Scientist: A phenylalanine on one of the target's helices sits among aliphatic side chains, with glutamates close by. The target is a PqqD family protein from Bacillota, possibly a single domain of it, and the binder is a nanobody.

The target sequence is: MKKYKKCLGASLFKHEADFVIIKGREVFKINEVGARIFELCNSNHDEEDIIAKLSNFYNTTDTSIESEIKAFIHELEKLNVIRKVG

The starting nanobody is: QVQLVESGGGSVQAGGSLRLSCAASGSISSIYTMGWFRQAPGKEREGVAALSTTSGTAYYADSVKGRFTVSLDNAKNTVYLQMNSLKPEDTALYYCAAAEGLVFSPFEESEFDYWGQGTQVTVSA

The two are predicted to dock like this:
């Protein structure tokens, strides 16, 4: 599967308890799990890699989190803050 | 501040249909997710459906998939919940909710910032 990277100009910031992705003038608030997904989009991980890493980090085999991760990656891609490479 | 006003609730026989509306007003430019939750008497509030206002991605709880459809009218800043093939177990107070950001867990209440007052749906056997 193709790997993901952050789009040019898209960056993650933490301010107090909030995480935000900023791209140009667009600001997208996200939670901590979403922030971890965005950070893993660094050209080294495909979707299955991201699912495996988060499942390991949270010590879970819950398949509902897998579907949430897939949907969130798709959302980030549709918003042009991440893209496939390779 | 964002205000959410639900409408369209009522009483219907099992197998019937209803369409709920949620009109959003105020500082809505940063609202990226709209959701529908419901609470039956004596139960915890649960997520039913959600919609990304930017991508159009829709999410459904397993219990309503194939029966309920969420949609958005951008011109009116209104999200709809079309409920078909209604069952008595769909009886609940239905709430509209909005989030100022992307949600990871679209049925997690804590990810939503604004809430409507709810509209009652009653489905008779």
């Amino acid at each position: 599967m193709k790997k993901y990277k952050k789009c040019l100009g898209a960056s993650l910031f933490k301010h107090e308890a909030d995480f935000v992705i900023i791209k140009g003038r667009e600001v997208f608030k996200i939670n901590e799990v979403g922030a971890r997904i965005f950070e893993l989009c660094n050209s080294n991980h495909d979707e299955e890699d991201i699912i495996a890493k988060l499942s390991n980090f949270y010590n879970t085999t819950d398949t509902s989190i897998e579907s949430e991760i897939k949907a969130f990656i798709h959302e980030l891609e549709k918003l042009n803050v991440i893209r496939k490479v390779g | 501040q964002v205000q959410l006003v639900e409408s369209g609730g009522g009483s219907v026989q099992a197998g019937g249909s209803l369409r709920l509306s949620c009109a959003a007003s105020g500082s809505i430019s940063s609202i990226y997710t709209m959701g529908w939750f419901r609470q039956a008497p004596g139960k915890e509030r649960e997520g039913v459906a959600a919609l990304s206002t930017t991508s159009g991605t829709a999410y459904y709880a397993d219990s309503v998939k194939g029966r309920f459809t969420v949609s958005l009218d951008n011109a009116k800043n209104t999200v709809y919940l079309q409920m078909n093939s209604l069952k008595p177990e769909d009886t609940a107070l239905y709430y509209c909710a909005a989030a100022e950001g992307l949600v990871f867990s679209p049925f997690e209440e804590s990810e939503f910032d604004y809430w409507g007052q709810g509209t009652q749906v009653t489905v008779s056997a």

Numbering runs sequentially along each chain, with no antibody scheme. How do the two meet?

Colleague: Every structure and outcome here comes from prediction, and nothing has been measured. That phenylalanine is the target's Phe72, and the binder's CDR3 rests against it with Leu102 and Phe104. CDR2 lies along the target helix bearing Glu75, while Tyr32 in CDR1 meets a neighbouring strand.

Scientist: Does S105A, in CDR3, reduce the binder's affinity for the target?

Colleague: Yes, predicted affinity falls. The binder's Ser105 hydrogen-bonds to the target's Glu68, and alanine has no hydroxyl to offer that carboxylate. The variant has no reliable placement on the target, so I can only infer that the small polar group matters.

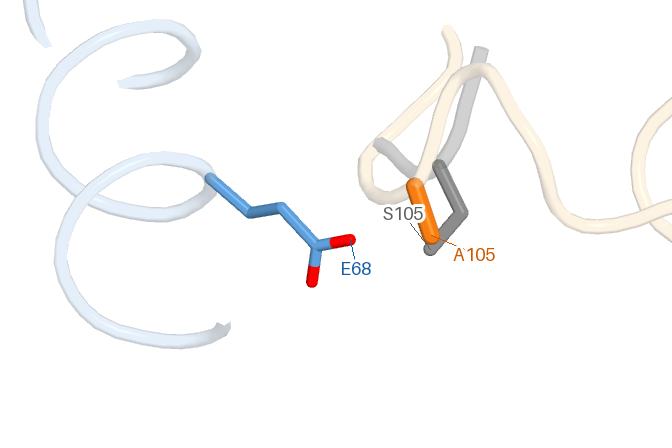
S105A beside the target's Glu68, with the old side chain gray, the new one orange and target residues blue. Each close-up shows one of several predicted models, with close polar atoms joined by dashes; a bond that most other predictions lack is treated as absent in the text.

Scientist: True or false: F104Y would boost affinity.

Colleague: False; predicted affinity drops sharply. The binder's Phe104 nestles among the target's Val33, Ile37, Ile65, Glu68, Ile69 and Phe72, a largely hydrophobic pocket between helices. With tyrosine, no dependable arrangement emerges. The added hydroxyl probably finds neither room nor a partner there.

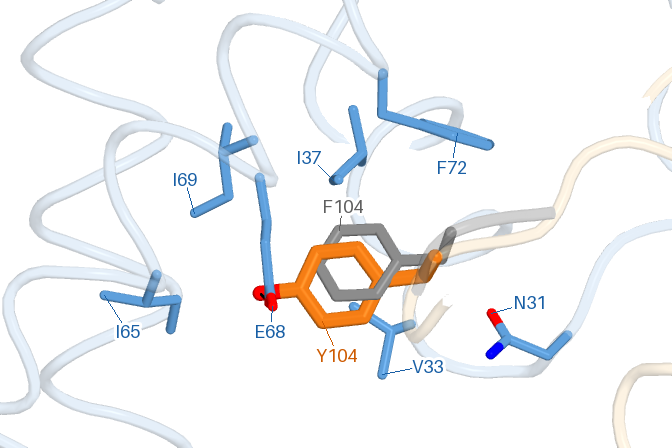
F104Y among target residues including Val33, Ile37, Ile69 and Phe72.

Scientist: Is binding worse or better with T57W, in CDR2?

Colleague: Much worse, as modelled. The binder's Thr57 only grazes the target's His74 and Glu75, and the tryptophan variant cannot be placed with confidence. A position with little contact may still have little space, and the large indole could crowd the helix.

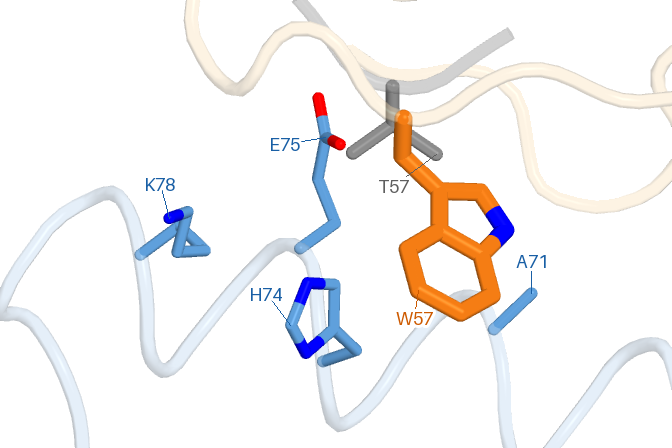
T57W near the target's Ala71, His74, Glu75 and Lys78.

Scientist: Does S52G, also in CDR2, weaken or strengthen binding?

Colleague: Neither; predicted binding is about steady. The binder's Ser52 hydrogen-bonds to the target's Glu75, whereas glycine hardly reaches it. That bond looks dispensable, perhaps because the binder's Ser55 also engages Glu75. The starting design remains the current lead.

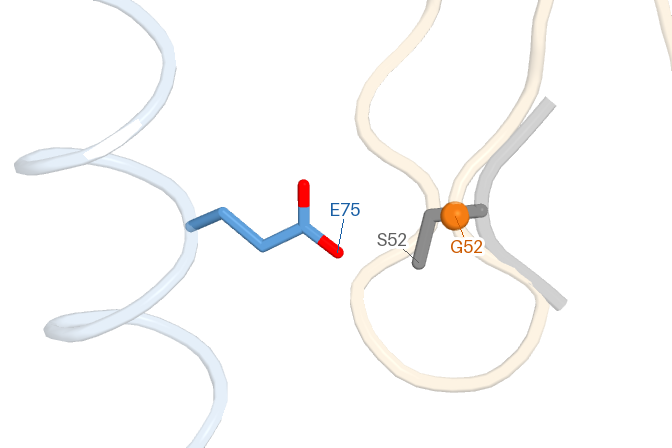
S52G next to the target's Glu75.

Scientist: Does F104N give the target a stronger partner than the current lead?

Colleague: No, a far weaker one is predicted. The ring that packs against the target's Val33, Ile37 and Phe72 gives way to a short amide, and no trustworthy complex results. Asparagine would likely leave the pocket partly empty while burying polar atoms that prefer water.

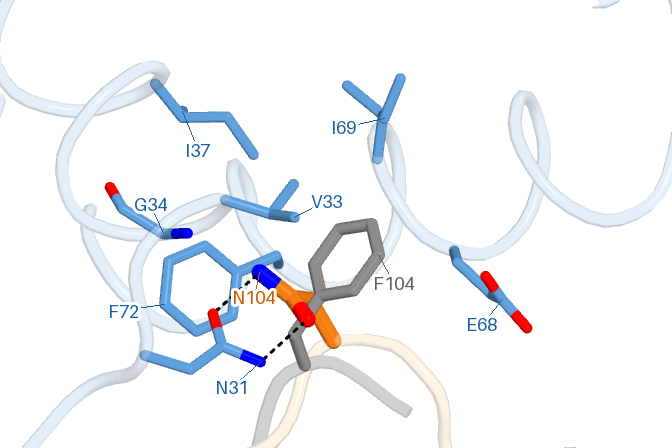
F104N with the target's Val33, Ile37, Ile69 and Phe72 among the surrounding residues.

Scientist: If L102R were made, would binding suffer?

Colleague: Yes, it is expected to suffer badly. The binder's Leu102 lies against the target's Phe28, Ile30, Phe72, Glu75 and Leu79, where strand meets helix, and its backbone hydrogen-bonds to that of the target's Lys29. The arginine variant has no credible pose. A charge presumably fits poorly on this mostly oily surface, even with Glu75 nearby.

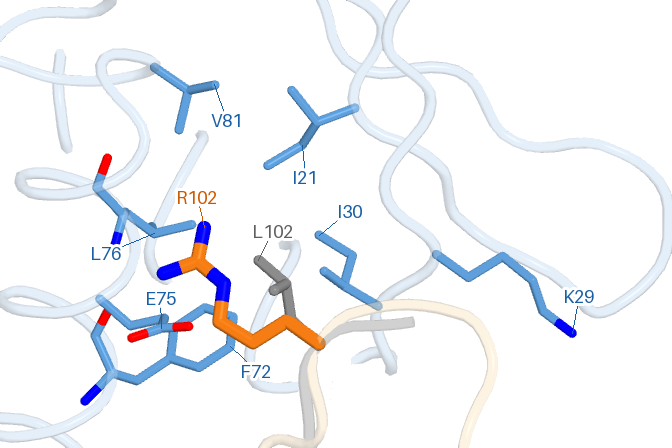
L102R laid onto the earlier design's pose, near target residues including Lys29, Ile30, Phe72 and Glu75.

Scientist: Does F104M reduce affinity?

Colleague: Yes, the prediction is lower, though the loss is smaller than with tyrosine or asparagine. Again the placement is uncertain. Methionine keeps the hydrophobic character, which may soften the cost, but its flexible chain probably cannot match a flat, rigid ring against the target's isoleucines and Phe72.

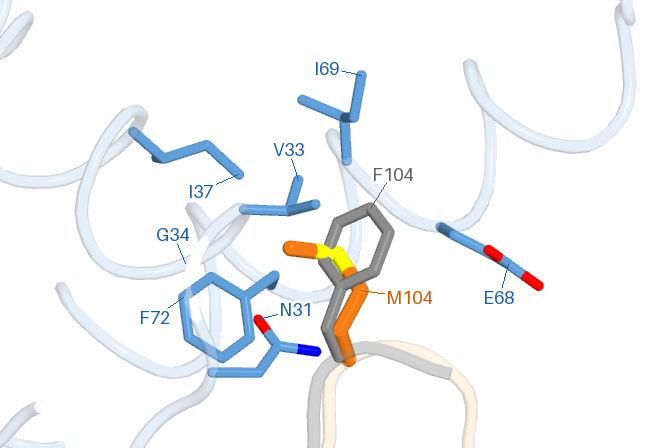
F104M amid target residues including Val33, Ile37, Ile69 and Phe72.

Scientist: True or false: Y32R, in CDR1, would boost affinity.

Colleague: True, predicted affinity rises substantially, and this variant becomes the current lead. The binder's Tyr32 packs against the target's Phe28. Arginine keeps that contact and adds a hydrogen bond to the backbone of the target's Val27. A long, flexible, positively charged side chain may suit this strand better than a ring, though the new bond need not be the cause.

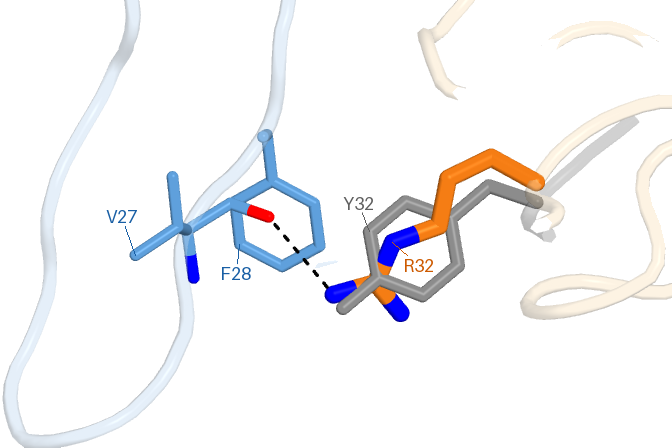
Y32R beside the target's Val27 and Phe28.

Scientist: Is binding worse or better with S52Y?

Colleague: Worse, by prediction. Tyrosine trades the serine's hydrogen bond to the target's Glu75 for packing on Ala71, Phe72 and Glu75, and other contacts shift. The binder's Ser55 gains a backbone hydrogen bond with Glu75, its Thr57 settles on Ala71, and its Leu102 picks up Glu75.

Meanwhile, the binder's Arg32 loses its bond to the target's Val27, Thr57 loses one to Lys78, and Leu102 leaves Phe28. In this design, accommodating the ring seems to cost more than its packing returns.

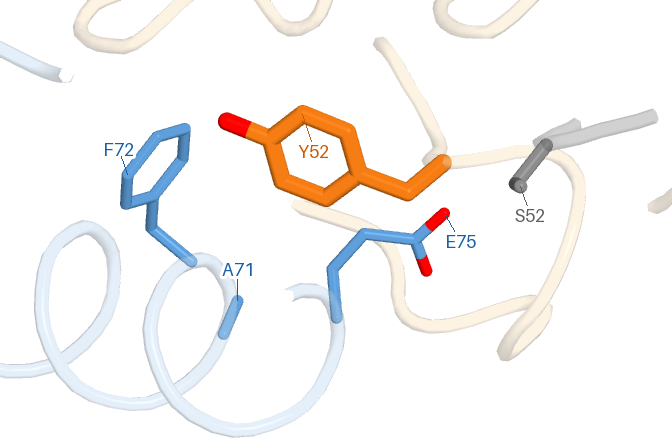
S52Y against the target's Ala71, Phe72 and Glu75.

Scientist: Does S105Y weaken or strengthen binding?

Colleague: It weakens modelled binding greatly. The binder's tyrosine leans on the target's Glu68 without making the serine's hydrogen bond. Both residues carry a hydroxyl, but tyrosine's probably sits too far out, on a ring too bulky for this spot.

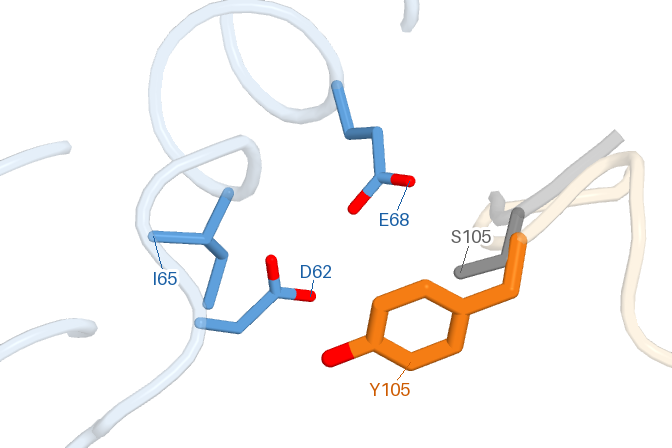
S105Y near the target's Asp62, Ile65 and Glu68.

Scientist: Does Y59I, in CDR2, make a stronger partner than the current lead?

Colleague: No, the computed partner is much weaker. In the current lead, the binder's Tyr59 just brushes the target's Ala71 and Glu75, while isoleucine packs on Glu68 instead. Those contacts do not explain so large a loss. The tyrosine might help support the binder's own loops, but that is conjecture.

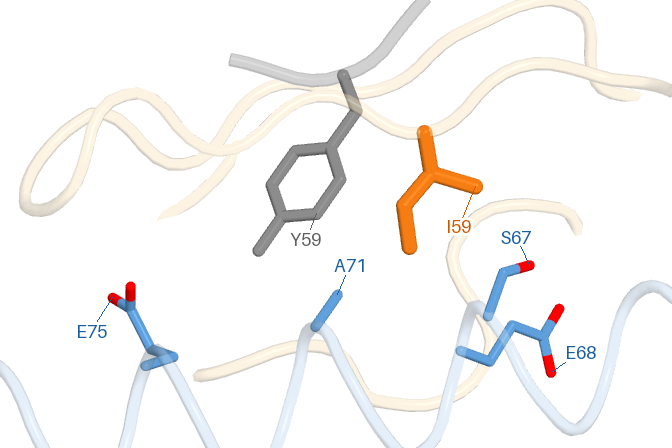
Y59I near the target's Ser67, Glu68, Ala71 and Glu75.

Scientist: Would binding suffer with S105Q?

Colleague: Yes, it is predicted to suffer, even though glutamine keeps a hydrogen bond to the target's Glu68 and packs against it too. So the bond alone is not enough. Taken with alanine and tyrosine, this suggests the position needs a donor that is also short.

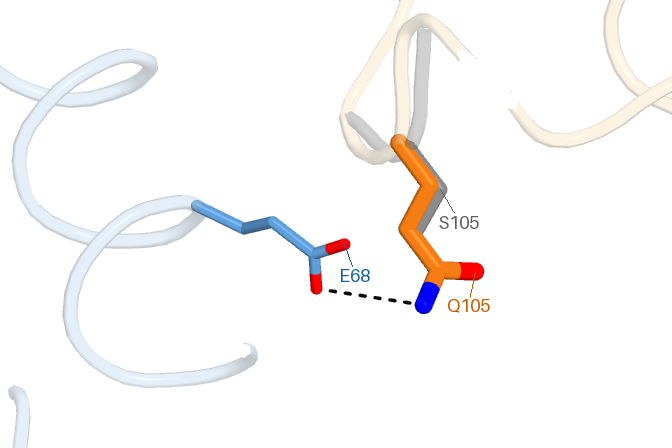
S105Q alongside the target's Glu68.

Scientist: Does R32K reduce affinity?

Colleague: No, predicted affinity stays about where it is. The binder's lysine merely skims the target's Val27, without arginine's backbone bond or its packing on Phe28. Those contacts therefore seem unnecessary for the earlier gain, which may owe more to positive charge or to removing the tyrosine. The current lead keeps Arg32.

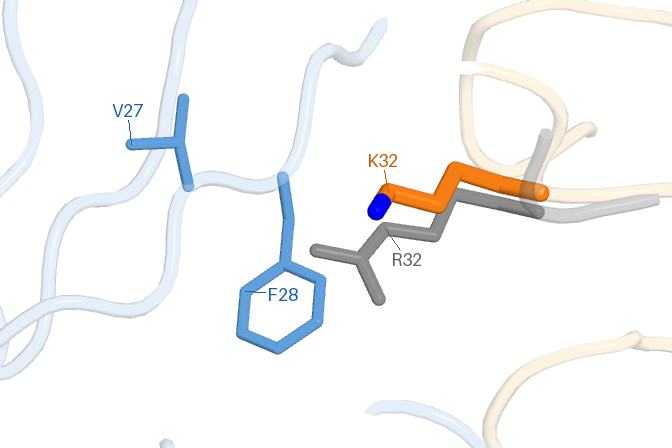
R32K by the target's Val27 and Phe28.

Scientist: True or false: G101Q, in CDR3, would boost affinity.

Colleague: True, expected affinity goes up, and the mutation joins Y32R in the current lead. The binder's Gly101 scarcely meets the target's Lys29, whereas glutamine packs against it. The added surface may help, and replacing glycine could also steady the loop just before Leu102 pairs with the target's strand.

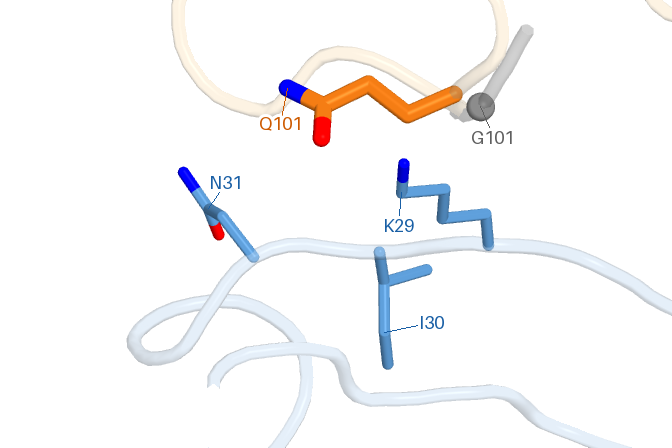
G101Q next to the target's Lys29, Ile30 and Asn31.

Scientist: Is binding worse or better with E108D, further along CDR3?

Colleague: Neither; it is essentially unchanged in the prediction. The binder's Glu108 has no lasting contact with the target, and nor does aspartate. Shortening the side chain while keeping its charge seems to matter little here, and Glu108 stays.

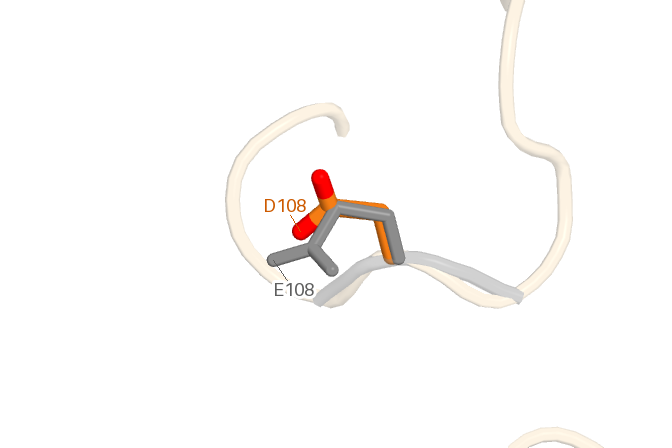
E108D, with no target residue close enough to be drawn.

Scientist: Now that Gln101 is present, does S52Y weaken or strengthen binding?

Colleague: Neither; modelled binding roughly holds. Tyrosine packs on the target's Glu75 in place of the serine's hydrogen bond. The binder's Ser55 loses its backbone bond with the target's Lys78, and Thr57 loses its bond to Glu75. This time no loss appears at the binder's Arg32 or Leu102, which may be why the ring is tolerated. Its effect seems to depend on the surrounding sequence, and the current lead retains serine.

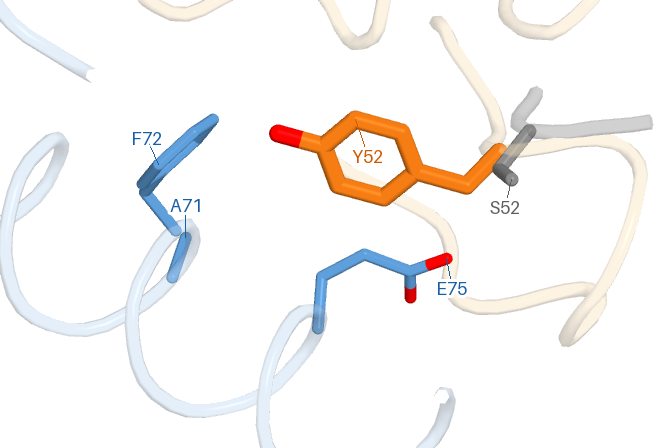
S52Y in the Gln101 design, with the target's Ala71, Phe72 and Glu75.

Scientist: Does T54G, in CDR2, give the target a stronger partner?

Colleague: No, a roughly equivalent one is predicted. The binder's Thr54 rests on the target's Leu79, and glycine all but loses that contact. It apparently contributes little, and the mutation is not carried forward.

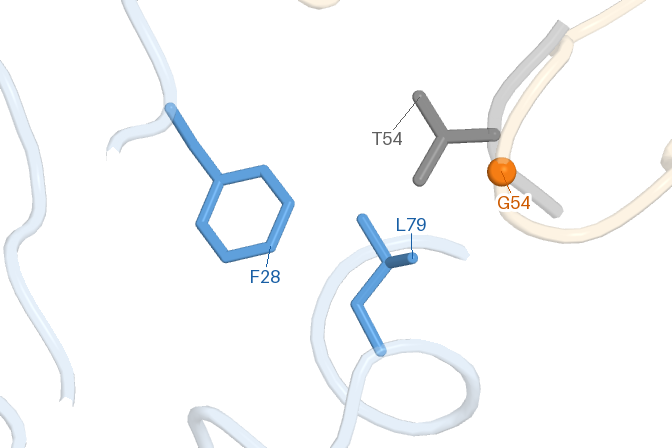
T54G near the target's Phe28 and Leu79.

Scientist: Which design comes out best overall?

Colleague: The one carrying Y32R and G101Q. Its predicted binding is far better than that of the starting nanobody, although the modelled interface is only moderately certain.

Its sequence is: QVQLVESGGGSVQAGGSLRLSCAASGSISSIRTMGWFRQAPGKEREGVAALSTTSGTAYYADSVKGRFTVSLDNAKNTVYLQMNSLKPEDTALYYCAAAEQLVFSPFEESEFDYWGQGTQVTVSA

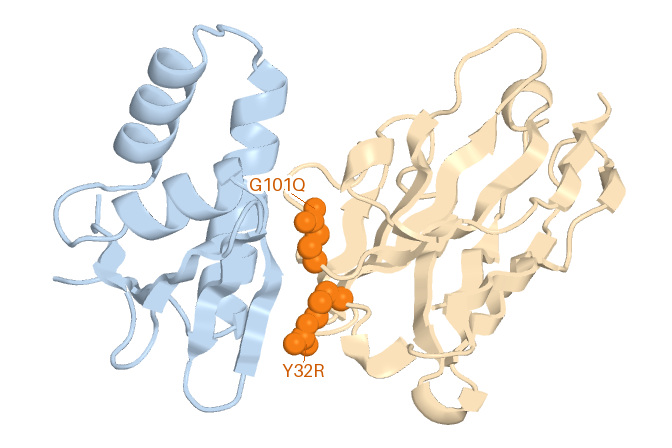
The final complex, with the target pale blue, the binder pale orange and the side chains changed by Y32R and G101Q as orange spheres.

Scientist: What does this target want from a binder?

Colleague: The predictions favor a hydrophobic core supplied by CDR3. The binder's Phe104 fills the pocket around the target's Val33, Ile37, Ile69 and Phe72, and its Leu102 covers Phe28, Ile30 and Leu79 while pairing with the backbone of Lys29. Beside them, the binder's small Ser105 is the preferred partner for the target's Glu68.

Along the target's strand, they favor arginine or lysine at binder position 32, near Val27, and glutamine over glycine at 101, against Lys29. In CDR2, Ser55 and Thr57 hydrogen-bond with the target's Glu75 and Lys78, and Tyr59 is worth keeping despite its light contact. The binder's Ser52 and Thr54 can each give way to glycine, and Glu108 to aspartate, with little predicted effect.

They argue against a polar or flexible replacement for the binder's Phe104, arginine at 102, tryptophan at 57, isoleucine at 59, and either enlarging Ser105 or removing its hydroxyl. Tyrosine at 52 is neutral at best, so extra packing is favored only where it fits what is already there.